# Designing a Minibinder Against a TIR Domain: Problems in Sequence

The target is a TIR domain-containing protein from Dikarya.

Target sequence: MSAPKGPFRLVTVNTAPDRARRLIGRVVEALKDRYTIIHEANCETIEEVGPKVEALMPDVLVGIPVVLSPFSASMWTDEQAHLIHSIARGIKPDIKTHAIPEGLQVERGPDAIVDYLCEKVPPLLDA

Starting binder, the first current lead: PPDDEEEAAEMERLIAAFLAQLAWFQKRLGRMSPEQRENLGEAMRILRRMLRAYFRAQRRRRQ

Folding the sequences together gives this model.
């Protein structure tokens, strides 16, 4: 059995920092035999992304779409993901980013988010 | 009313995000590689587009 890869430093973008901590903690535990992942910080707002990526230079940024309005949330989801991606890569061009689909969180709950990230995070780290 | 207050708060957040990224970008422009500048320029274009679409949607709902 080979040692876990890493450490990989991960930052999240989510309006609910306690939820982000809980979700990522479960992902880190589930992947611990394969990867050492450190959840360094959470950005509660889009404006925090730049400063925190600059300060921390993380390996991975995981975005949970920020709901700005009930009237336009579905319209902004893809643009929010692209925005976060563009900000992060403007600071650290080799940063890996991924945005969780909005429908997954609303429809399936936190267990589904953990399963999703356990599927999607490893390819980001291996790339 | 709660809807008007939430919409005003959303507007303020979008404007704050735009201004923060603009200020952040302007302070660092001289230190950035061409690739970094291109990505941050794209971020600013996206923010401007989101803000314009939000204002347009707000006017249609109010009228």
């Amino acid at each position: 059995m080979s040692a876990p890869k890493g450490p990989f430093r991960l930052v999240t973008v989510n309006t609910a920092p306690d939820r982000a901590r809980r979700l990522i903690g479960r992902v880190v535990e589930a992947l611990k035999d394969r990867y050492t992942i450190i959840h360094e910080a959470n950005c509660e707002t889009i404006e925090e992304v730049g400063p925190k990526v600059e300060a921390l230079m993380p390996d991975v940024l995981v975005g949970i779409p920020v709901v700005l309005s009930p009237f336009s949330a579905s319209m902004w989801t893809d643009e929010q993901a692209h925005l976060i991606h563009s900000i992060a890569r403007g600071i650290k061009p080799d940063i890996k980013t991924h945005a969780i689909p909005e429908g997954l969180q609303v429809e399936r709950g936190p267990d589904a988010i953990v399963d999703y990230l356990c599927e999607k995070v490893p390819p980001l780290l291996d790339a | 009313p709660p809807d008007d207050e939430e919409e005003a708060a959303e507007m303020e957040r979008l404007i704050a995000a735009f201004l923060a990224q603009l200020a952040w970008f302007q302070k660092r422009l001289g230190r950035m590689s061409p690739e970094q500048r291109e990505n941050l320029g794209e971020a600013m274009r996206i923010l401007r587009r989101m803000l314009r679409a939000y204002f347009r949607a707000q006017r249609r709902r109010r009228q």

Every structure here is computed, and so is every effect on binding, judged from how a structure prediction model scored the interface; nothing is measured.

## Trial 1: E10Q, A16N, W24Q, I46A

Problem: The starting binder takes four substitutions at once. E10Q, A16N and W24Q fall in helix 1, and I46A falls in helix 2. Is this set likely to be harmful to binding?

Solution: Yes, likely harmful, and by a wide margin. In the starting design, the binder's W24 lies against G50, P51, E54 and I91 of the target, while I46 sits among E79, H82 and L83. E10 touches S69 and hydrogen-bonds to its backbone, and A16 only grazes E47. The variant's complex is not predicted with confidence, so its new contacts cannot be read. A plausible reason for the loss is that W24Q and I46A both remove nonpolar bulk from the interface, but the four changes are not separated. The starting design stays the current lead.

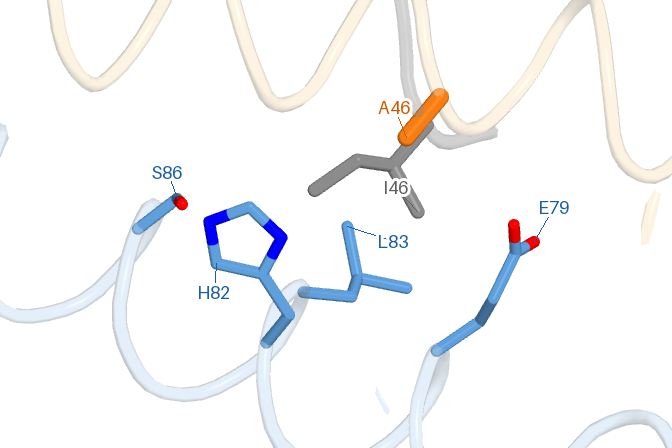
I46A with the target's E79, H82, L83 and S86; the old side chain is gray, the new one orange and the target's residues blue. Each close-up shows one of several predicted models, with close polar atoms joined by dashes; some don't hold up in repeat predictions, and the text doesn't count them.

## Trial 2: E10L, N39D

Problem: E10 is on helix 1 and N39 on helix 2. True or false: E10L and N39D together would cost the binder some of its binding to the target.

Solution: True; a large loss of binding is predicted. Before the change, E10 hydrogen-bonds to the backbone of the target's S69, and N39 rests on R89 and G90. Leucine cannot make that hydrogen bond with its side chain, which may contribute to the loss. N39D is harder to explain, since an acid beside the target's R89 might have been expected to help. The variant has no reliable modelled pose, so the two effects cannot be told apart. The current lead is unchanged.

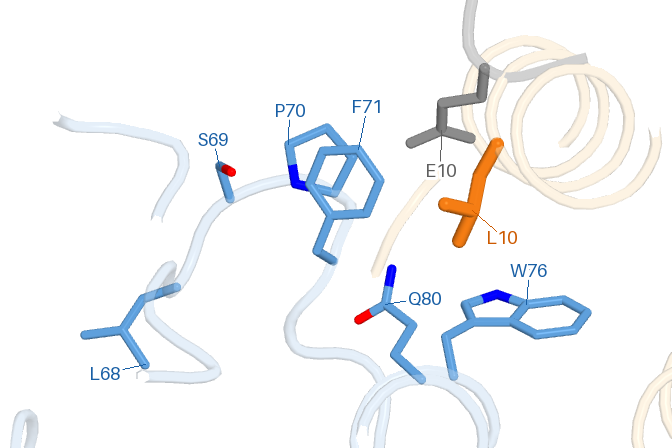
E10L with the target's L68, S69, P70, F71, W76 and Q80.

## Trial 3: A20I

Problem: A20 is a small residue on helix 1, at the edge of contact with the target's E47. In which direction does A20I push binding?

Solution: Downward, according to the prediction, and clearly so. The alanine makes only slight contact with E47, so little is lost by removing it. What replaces it is a larger, wholly nonpolar side chain facing an acidic residue, and that mismatch is a likely reason for the drop. The model does not settle on a confident placement for the variant, so where I20 ends up is unknown. The starting design is still the current lead.

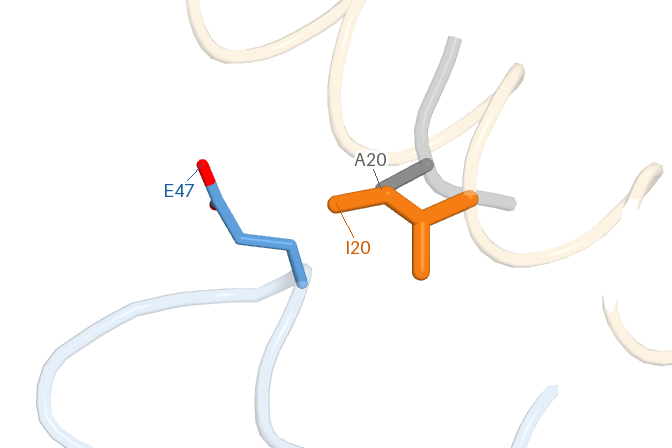
A20I with the target's E47.

## Trial 4: R13E, A20K

Problem: Two helix 1 positions near the target's E47 change together: R13 becomes acidic and A20 becomes basic. Tell me if R13E and A20K compromise binding.

Solution: No, binding is predicted to stay intact, at about the level of the current lead. Both original residues only skim E47, and neither replacement forms a steady contact with the target. K20 carries the charge that should attract E47, yet no salt bridge appears, so opposite charge alone does not seem to secure a contact here. Elsewhere, the binder's F25 comes to rest on I87, while E42 loses its contact with H82. The substitutions are not carried forward.

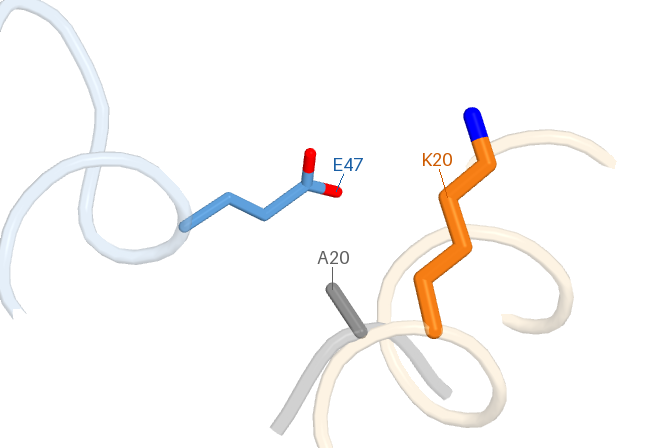
A20K with the target's E47.

## Trial 5: L14Y, A20R

Problem: Still on helix 1, L14 has no steady contact with the target and A20 has only a faint one with E47. Are L14Y and A20R together likely to be harmful to binding?

Solution: No, likely beneficial, with a large predicted gain. Y14 now lies on the target's S69 and P70, and R20 forms a salt bridge with E47. The binder's Q21 also reaches E47, and F25 touches I87. The likely reason is that both new side chains are long enough to add contacts where there were few, with arginine's positive charge suiting E47. The pair was made together, so the gain cannot be divided between them. Both substitutions are kept, and this design becomes the current lead.

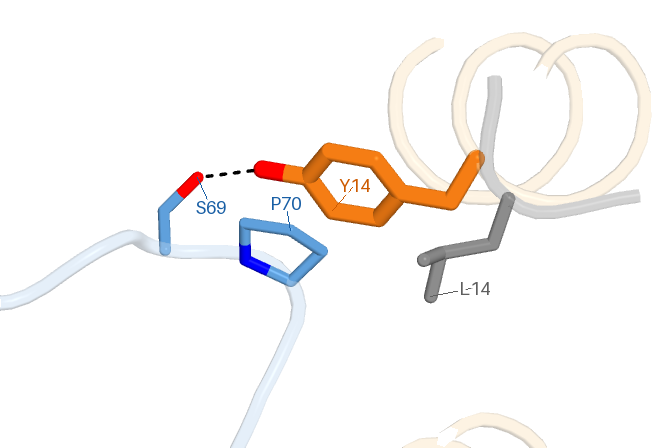
L14Y with the target's S69 and P70.

## Trial 6: Q21I

Problem: In the current lead, Q21 of helix 1 rests on the target's E47. True or false: Q21I would cost the binder some of its binding to the target.

Solution: True; binding is predicted to weaken plainly. I21 keeps the contact with E47 and adds one with I46, a sensible nonpolar pairing. On helix 2, N39 gains a hydrogen bond to the backbone of R89, but E35 loses its salt bridge with that same residue. Losing this charged pair may explain the drop, though the local contacts at position 21 would not have suggested it. The current lead keeps Q21.

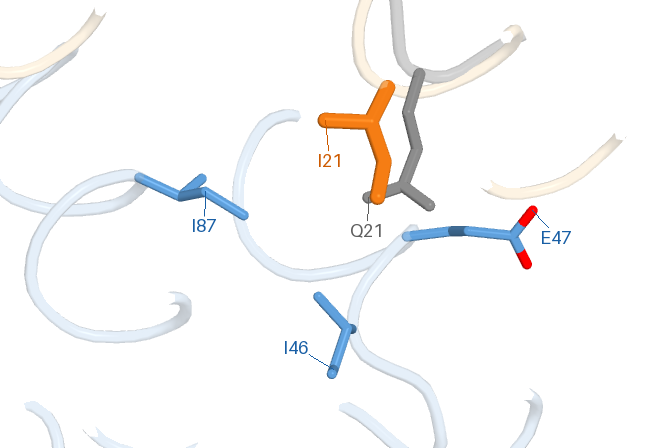
Q21I with the target's I46, E47 and I87.

## Trial 7: F25I

Problem: F25, on helix 1, touches the target's I87 in the current lead. In which direction does F25I push binding?

Solution: Upward, by a clear predicted margin. The contacts do not explain it: I25 has no steady contact with the target, so the touch on I87 is gone, and Y14 also lets go of S69. What can be said is that the aromatic ring at position 25 was not needed, and that a smaller nonpolar side chain is preferred in the prediction. F25I is the only change, so the gain belongs to it. It is carried forward in the new current lead.

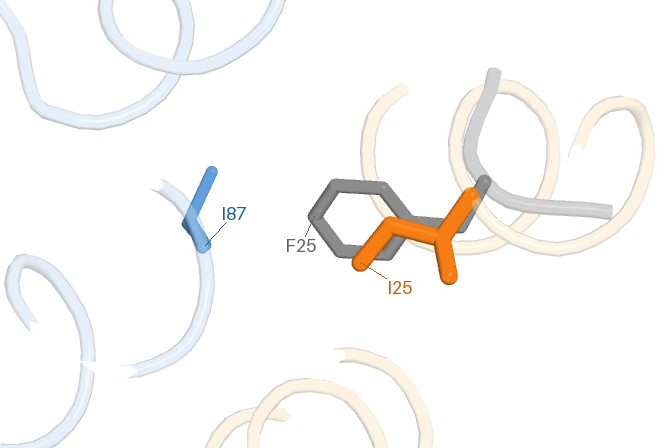
F25I with the target's I87.

## Trial 8: E10A, Q21I

Problem: Q21I returns, now on the updated lead and paired with E10A, also on helix 1. By this stage E10 no longer has a steady contact with the target. Tell me if the pair compromises binding.

Solution: No, binding is predicted to hold at about the same level. A10 touches nothing steadily, as E10 did before it, and I21 again sits on the target's I46 and E47. M11 gains F71, E35 gains P93 and Y54 gains W76, while Q36 gives up its hydrogen bond to the backbone of G90. The gains and the loss may roughly cancel. The current lead stays as it was.

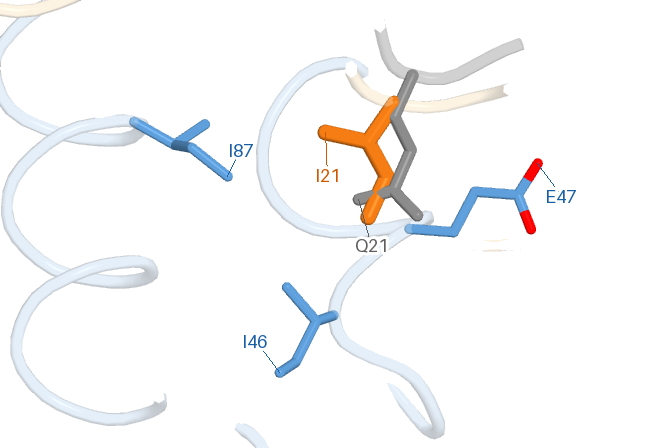
Q21I with the target's I46, E47 and I87.

## Trial 9: Q21I, F55E

Problem: Q21I is now paired with F55E, near the end of helix 2, where F55 has no steady contact with the target. Is the pair likely to be harmful to binding?

Solution: No, likely neutral. E55 is as detached from the target as F55 was, which fits a position where even a change from aromatic to acidic matters little. I21 once more meets I46 and E47. On helix 2, E35 picks up P93 and M50 picks up Q80, but these extra contacts bring no predicted gain. Neither substitution is kept.

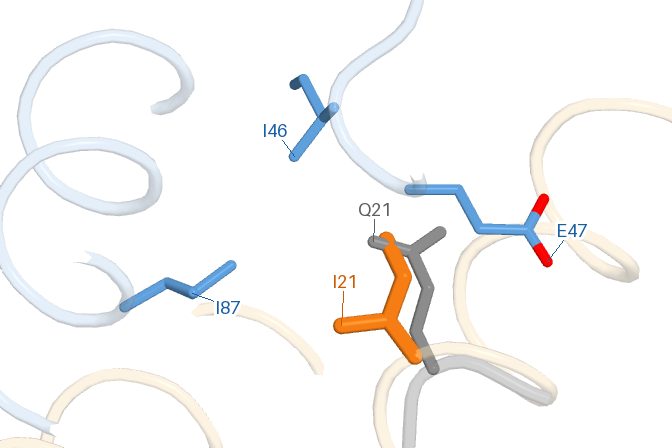
Q21I with the target's I46, E47 and I87.

## Trial 10: Q21T, W24R, L40G, L47M

Problem: Four interface residues change: Q21 and W24 on helix 1, L40 and L47 on helix 2. True or false: Q21T, W24R, L40G and L47M together would cost the binder some of its binding to the target.

Solution: True, and the predicted loss is large. In the current lead, W24 covers G50, P51, E54 and I91 of the target, Q21 rests on E47, L40 on G90 and L47 on L83. With all four changed, the pose can no longer be trusted, so no new contacts can be given. Replacing a large aromatic residue with a charged one at position 24 is a likely contributor, but the set does not isolate it. The current lead stands.

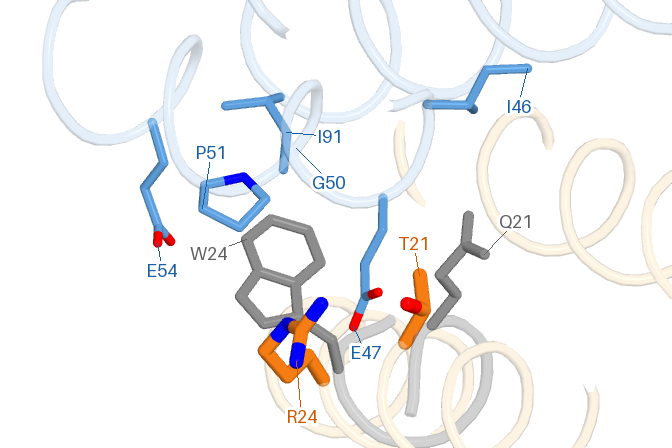
W24R and Q21T with the target's I46, E47, G50, P51, E54 and I91.

## Trial 11: E6A, Q21I

Problem: E6, near the start of helix 1, has no steady contact with the target. It changes to alanine alongside Q21I. In which direction does the pair push binding?

Solution: Nowhere, as predicted; it stays about level. A6 is as idle as E6 was, and I21 takes up I46 and E47 as before. Several contacts shift around them: E7 and M11 reach F71, and Y14 hydrogen-bonds to the backbone of L68, while Q36 loses its hydrogen bond to the backbone of G90. The added contacts may be offset by that lost one. The current lead does not change.

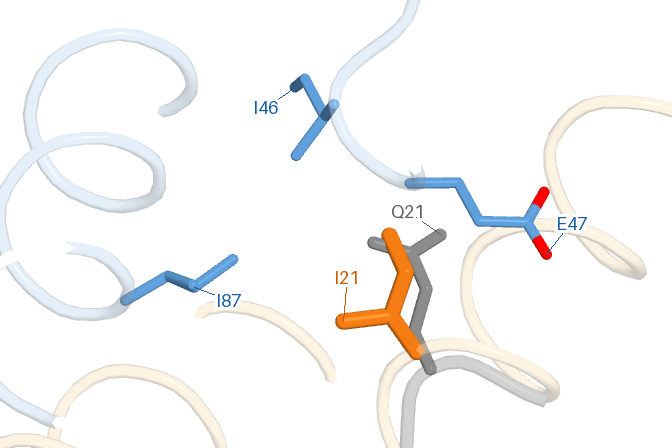
Q21I with the target's I46, E47 and I87.

## Trial 12: E35V, M50Y

Problem: Both positions are on helix 2. E35 forms a salt bridge with the target's R89, and M50 lies on F71 and E79. Tell me if E35V and M50Y compromise binding.

Solution: Yes, binding is predicted to be badly compromised. V35 rests on P93 but, being uncharged, cannot pair with R89. Y50 keeps F71 and E79 and adds W76. M11 gains P70, F18 and Q21 gain I46, and Q36 loses its hydrogen bond to the backbone of G90. The lost salt bridge may matter, but so large a drop is not really explained by contacts that mostly persist or grow. The two substitutions are not separated, and neither is kept.

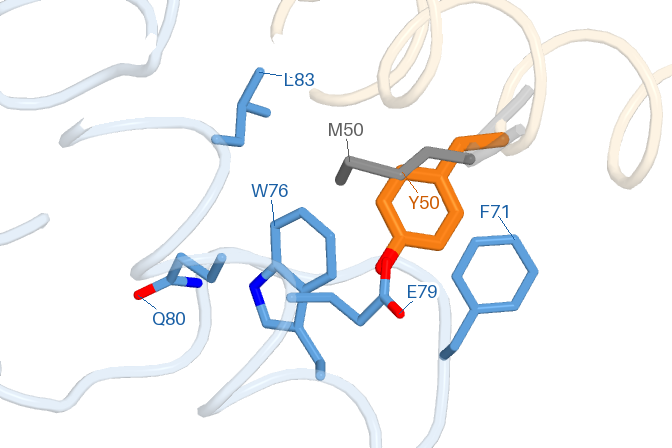
M50Y with the target's F71, W76, E79, Q80 and L83.

## Trial 13: N39A, L40I, E42I, M50F

Problem: Four helix 2 residues that touch the target change together. Are N39A, L40I, E42I and M50F likely to be harmful to binding?

Solution: Yes, likely very harmful. In the current lead, N39 rests on R89, L40 on G90 and M50 on F71 and E79, while E42 touches H82 and S86 and hydrogen-bonds to H82. No dependable pose is predicted for the variant, so the new contacts are unknown. Isoleucine at position 42 cannot make the hydrogen bond to H82 with its side chain, which is one plausible cause among four entangled changes. The current lead remains.

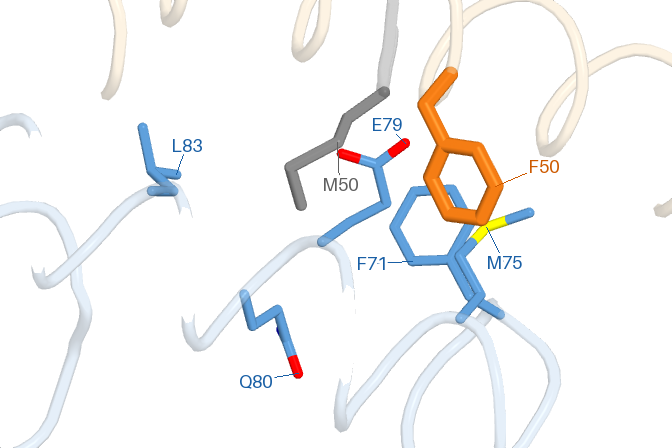
M50F with the target's F71, M75, E79, Q80 and L83.

## Trial 14: E10A, F18L, Q21I, L40A

Problem: Three helix 1 substitutions join one on helix 2. E10 and F18 have no steady contact with the target, Q21 rests on E47 and L40 rests on G90. True or false: the set would cost the binder some of its binding to the target.

Solution: False; it gains binding, by a clear predicted margin. I21 now reaches I87 as well as I46 and E47. L18 lightly meets W76 and L83, and A40 keeps only a slight touch on S86 and G90. Y14 gains W76 and a hydrogen bond to Q80, and E35 gains P93, while Q36 loses the backbone of G90. Trimming F18 and L40 may let the helices settle closer, but no single substitution can claim the gain. All four are carried into the new current lead.

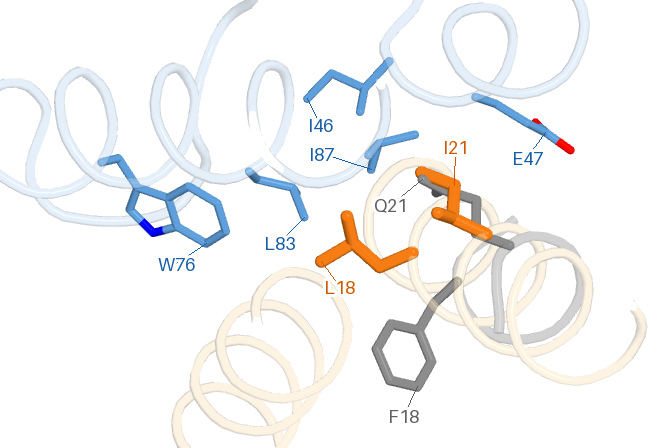
Q21I and F18L with the target's I46, E47, W76, L83 and I87.

## Trial 15: R49I

Problem: R49, on helix 2, forms a salt bridge with the target's E79. In which direction does R49I push binding?

Solution: Nowhere much; the prediction leaves it about where it was. I49 has no charge to offer E79 and makes no steady contact, so the salt bridge disappears without a visible penalty. The inference is that this charged pair contributes little to the predicted binding. The current lead keeps R49.

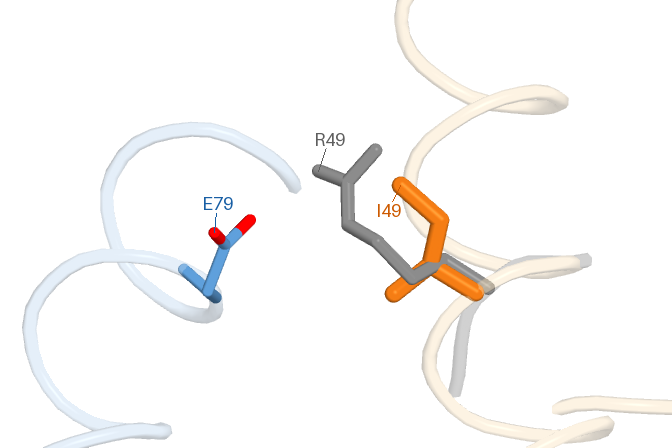
R49I with the target's E79.

## Trial 16: R49N

Problem: The same residue now becomes a shorter, polar, uncharged one. Tell me if R49N compromises binding.

Solution: No, binding is predicted to be intact, again about level with the current lead. N49 only grazes the target's E79, and the salt bridge is gone. A10 gains P70, while Y14 loses W76. Together with R49I, this suggests that position 49 tolerates the loss of its charge. R49 stays in the current lead.

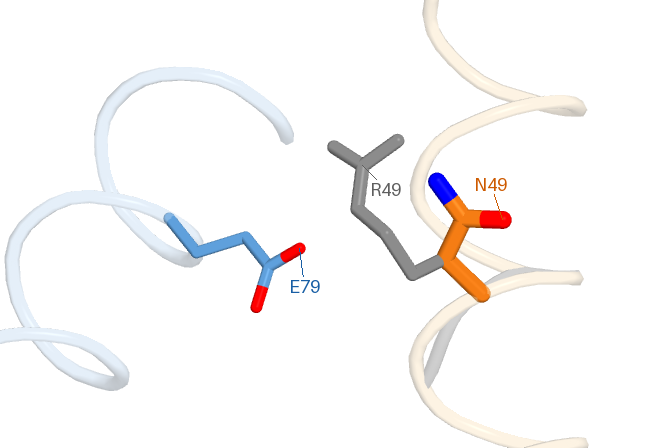
R49N with the target's E79.

## Trial 17: P1D, R61A

Problem: P1 lies in the loop at the binder's start and R61 near the end of helix 2. Neither has a steady contact with the target. Is the pair likely to be harmful to binding?

Solution: No, likely neutral. D1 and A61 are as far from steady contact as the residues they replace, so a change of charge at either end has little to act on. Neither substitution is carried forward.

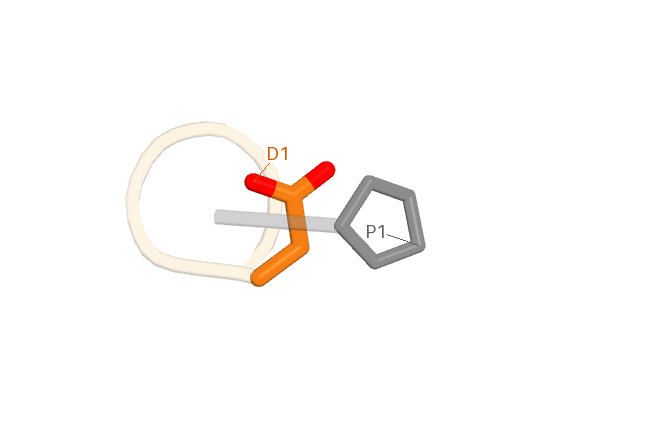
P1D, with no target residue close enough to be drawn.

## Trial 18: Q26A

Problem: Q26, on helix 1, has no steady contact with the target. True or false: Q26A would cost the binder some of its binding to the target.

Solution: False; binding is predicted to be retained at about the same level. A26 makes no steady contact either, which fits a position that takes no direct part in the interface. A10 picks up P70, with no clear benefit. The current lead keeps Q26.

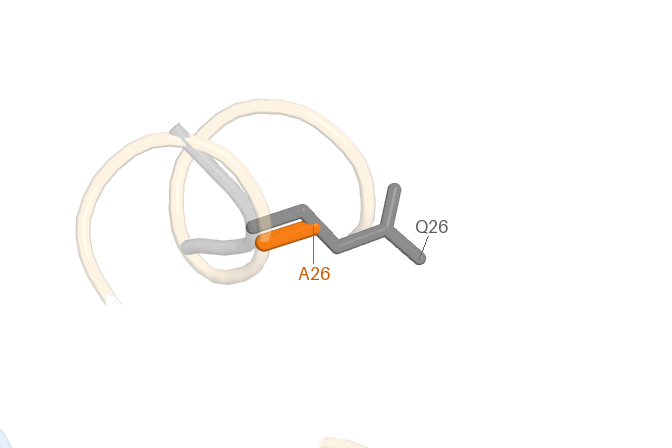
Q26A, with no target residue close enough to be drawn.

## The Overall Best Design

The best design is the lead set in trial 14. It carries L14Y, A20R, F25I, E10A, F18L, Q21I and L40A, and its predicted binding is far stronger than the starting design's.

Final binder: PPDDEEEAAAMERYIAALLRILAWIQKRLGRMSPEQRENAGEAMRILRRMLRAYFRAQRRRRQ

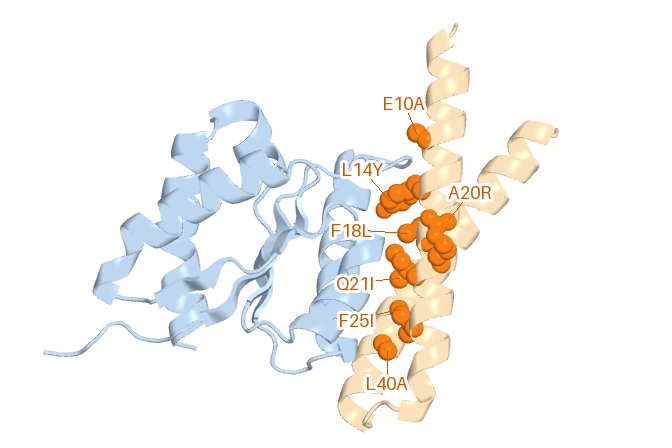
The whole final complex, with the target in pale blue, the binder in pale orange and the side chains that differ from the start as orange spheres.

## What This Target Wants From a Binder

The predictions favor a two-helix binder that matches each part of the surface with a suitable side chain. On helix 1, position 24 calls for a large aromatic residue: W24 covers G50, P51, E54 and I91, and both sets that replaced it with a polar or charged residue lost heavily, though other changes came with them. Position 20 favors arginine, which pairs with E47; isoleucine alone did worse, and lysine made no steady contact. R28 pairs with E54 in the same way, but was never varied. At position 14, tyrosine reaches P70, W76 and Q80, and it arrived in a set that gained strongly.

Position 21 depends on its surroundings. Isoleucine meets I46, E47 and I87 in the final design, yet it did worse when tried alone on an earlier lead. At position 25, isoleucine is preferred to phenylalanine, for reasons the contacts do not show.

On helix 2, I46 and L47 offer nonpolar side chains to L83, with I46 also touching H82. M50 lies on W76, E79 and L83, and the sets that gave it an aromatic ring did badly. E42 hydrogen-bonds to H82, and Q36 to the backbone of I91. Near G90, position 40 accepts alanine within a successful set, while glycine and isoleucine appear only in failing ones.

The predictions advise against stripping nonpolar bulk from the center, placing a nonpolar side chain at position 20 opposite E47, or changing several contact residues at once. They give little reason to spend effort on position 49, where the salt bridge to E79 seems dispensable, or on positions such as 26 that do not touch the target.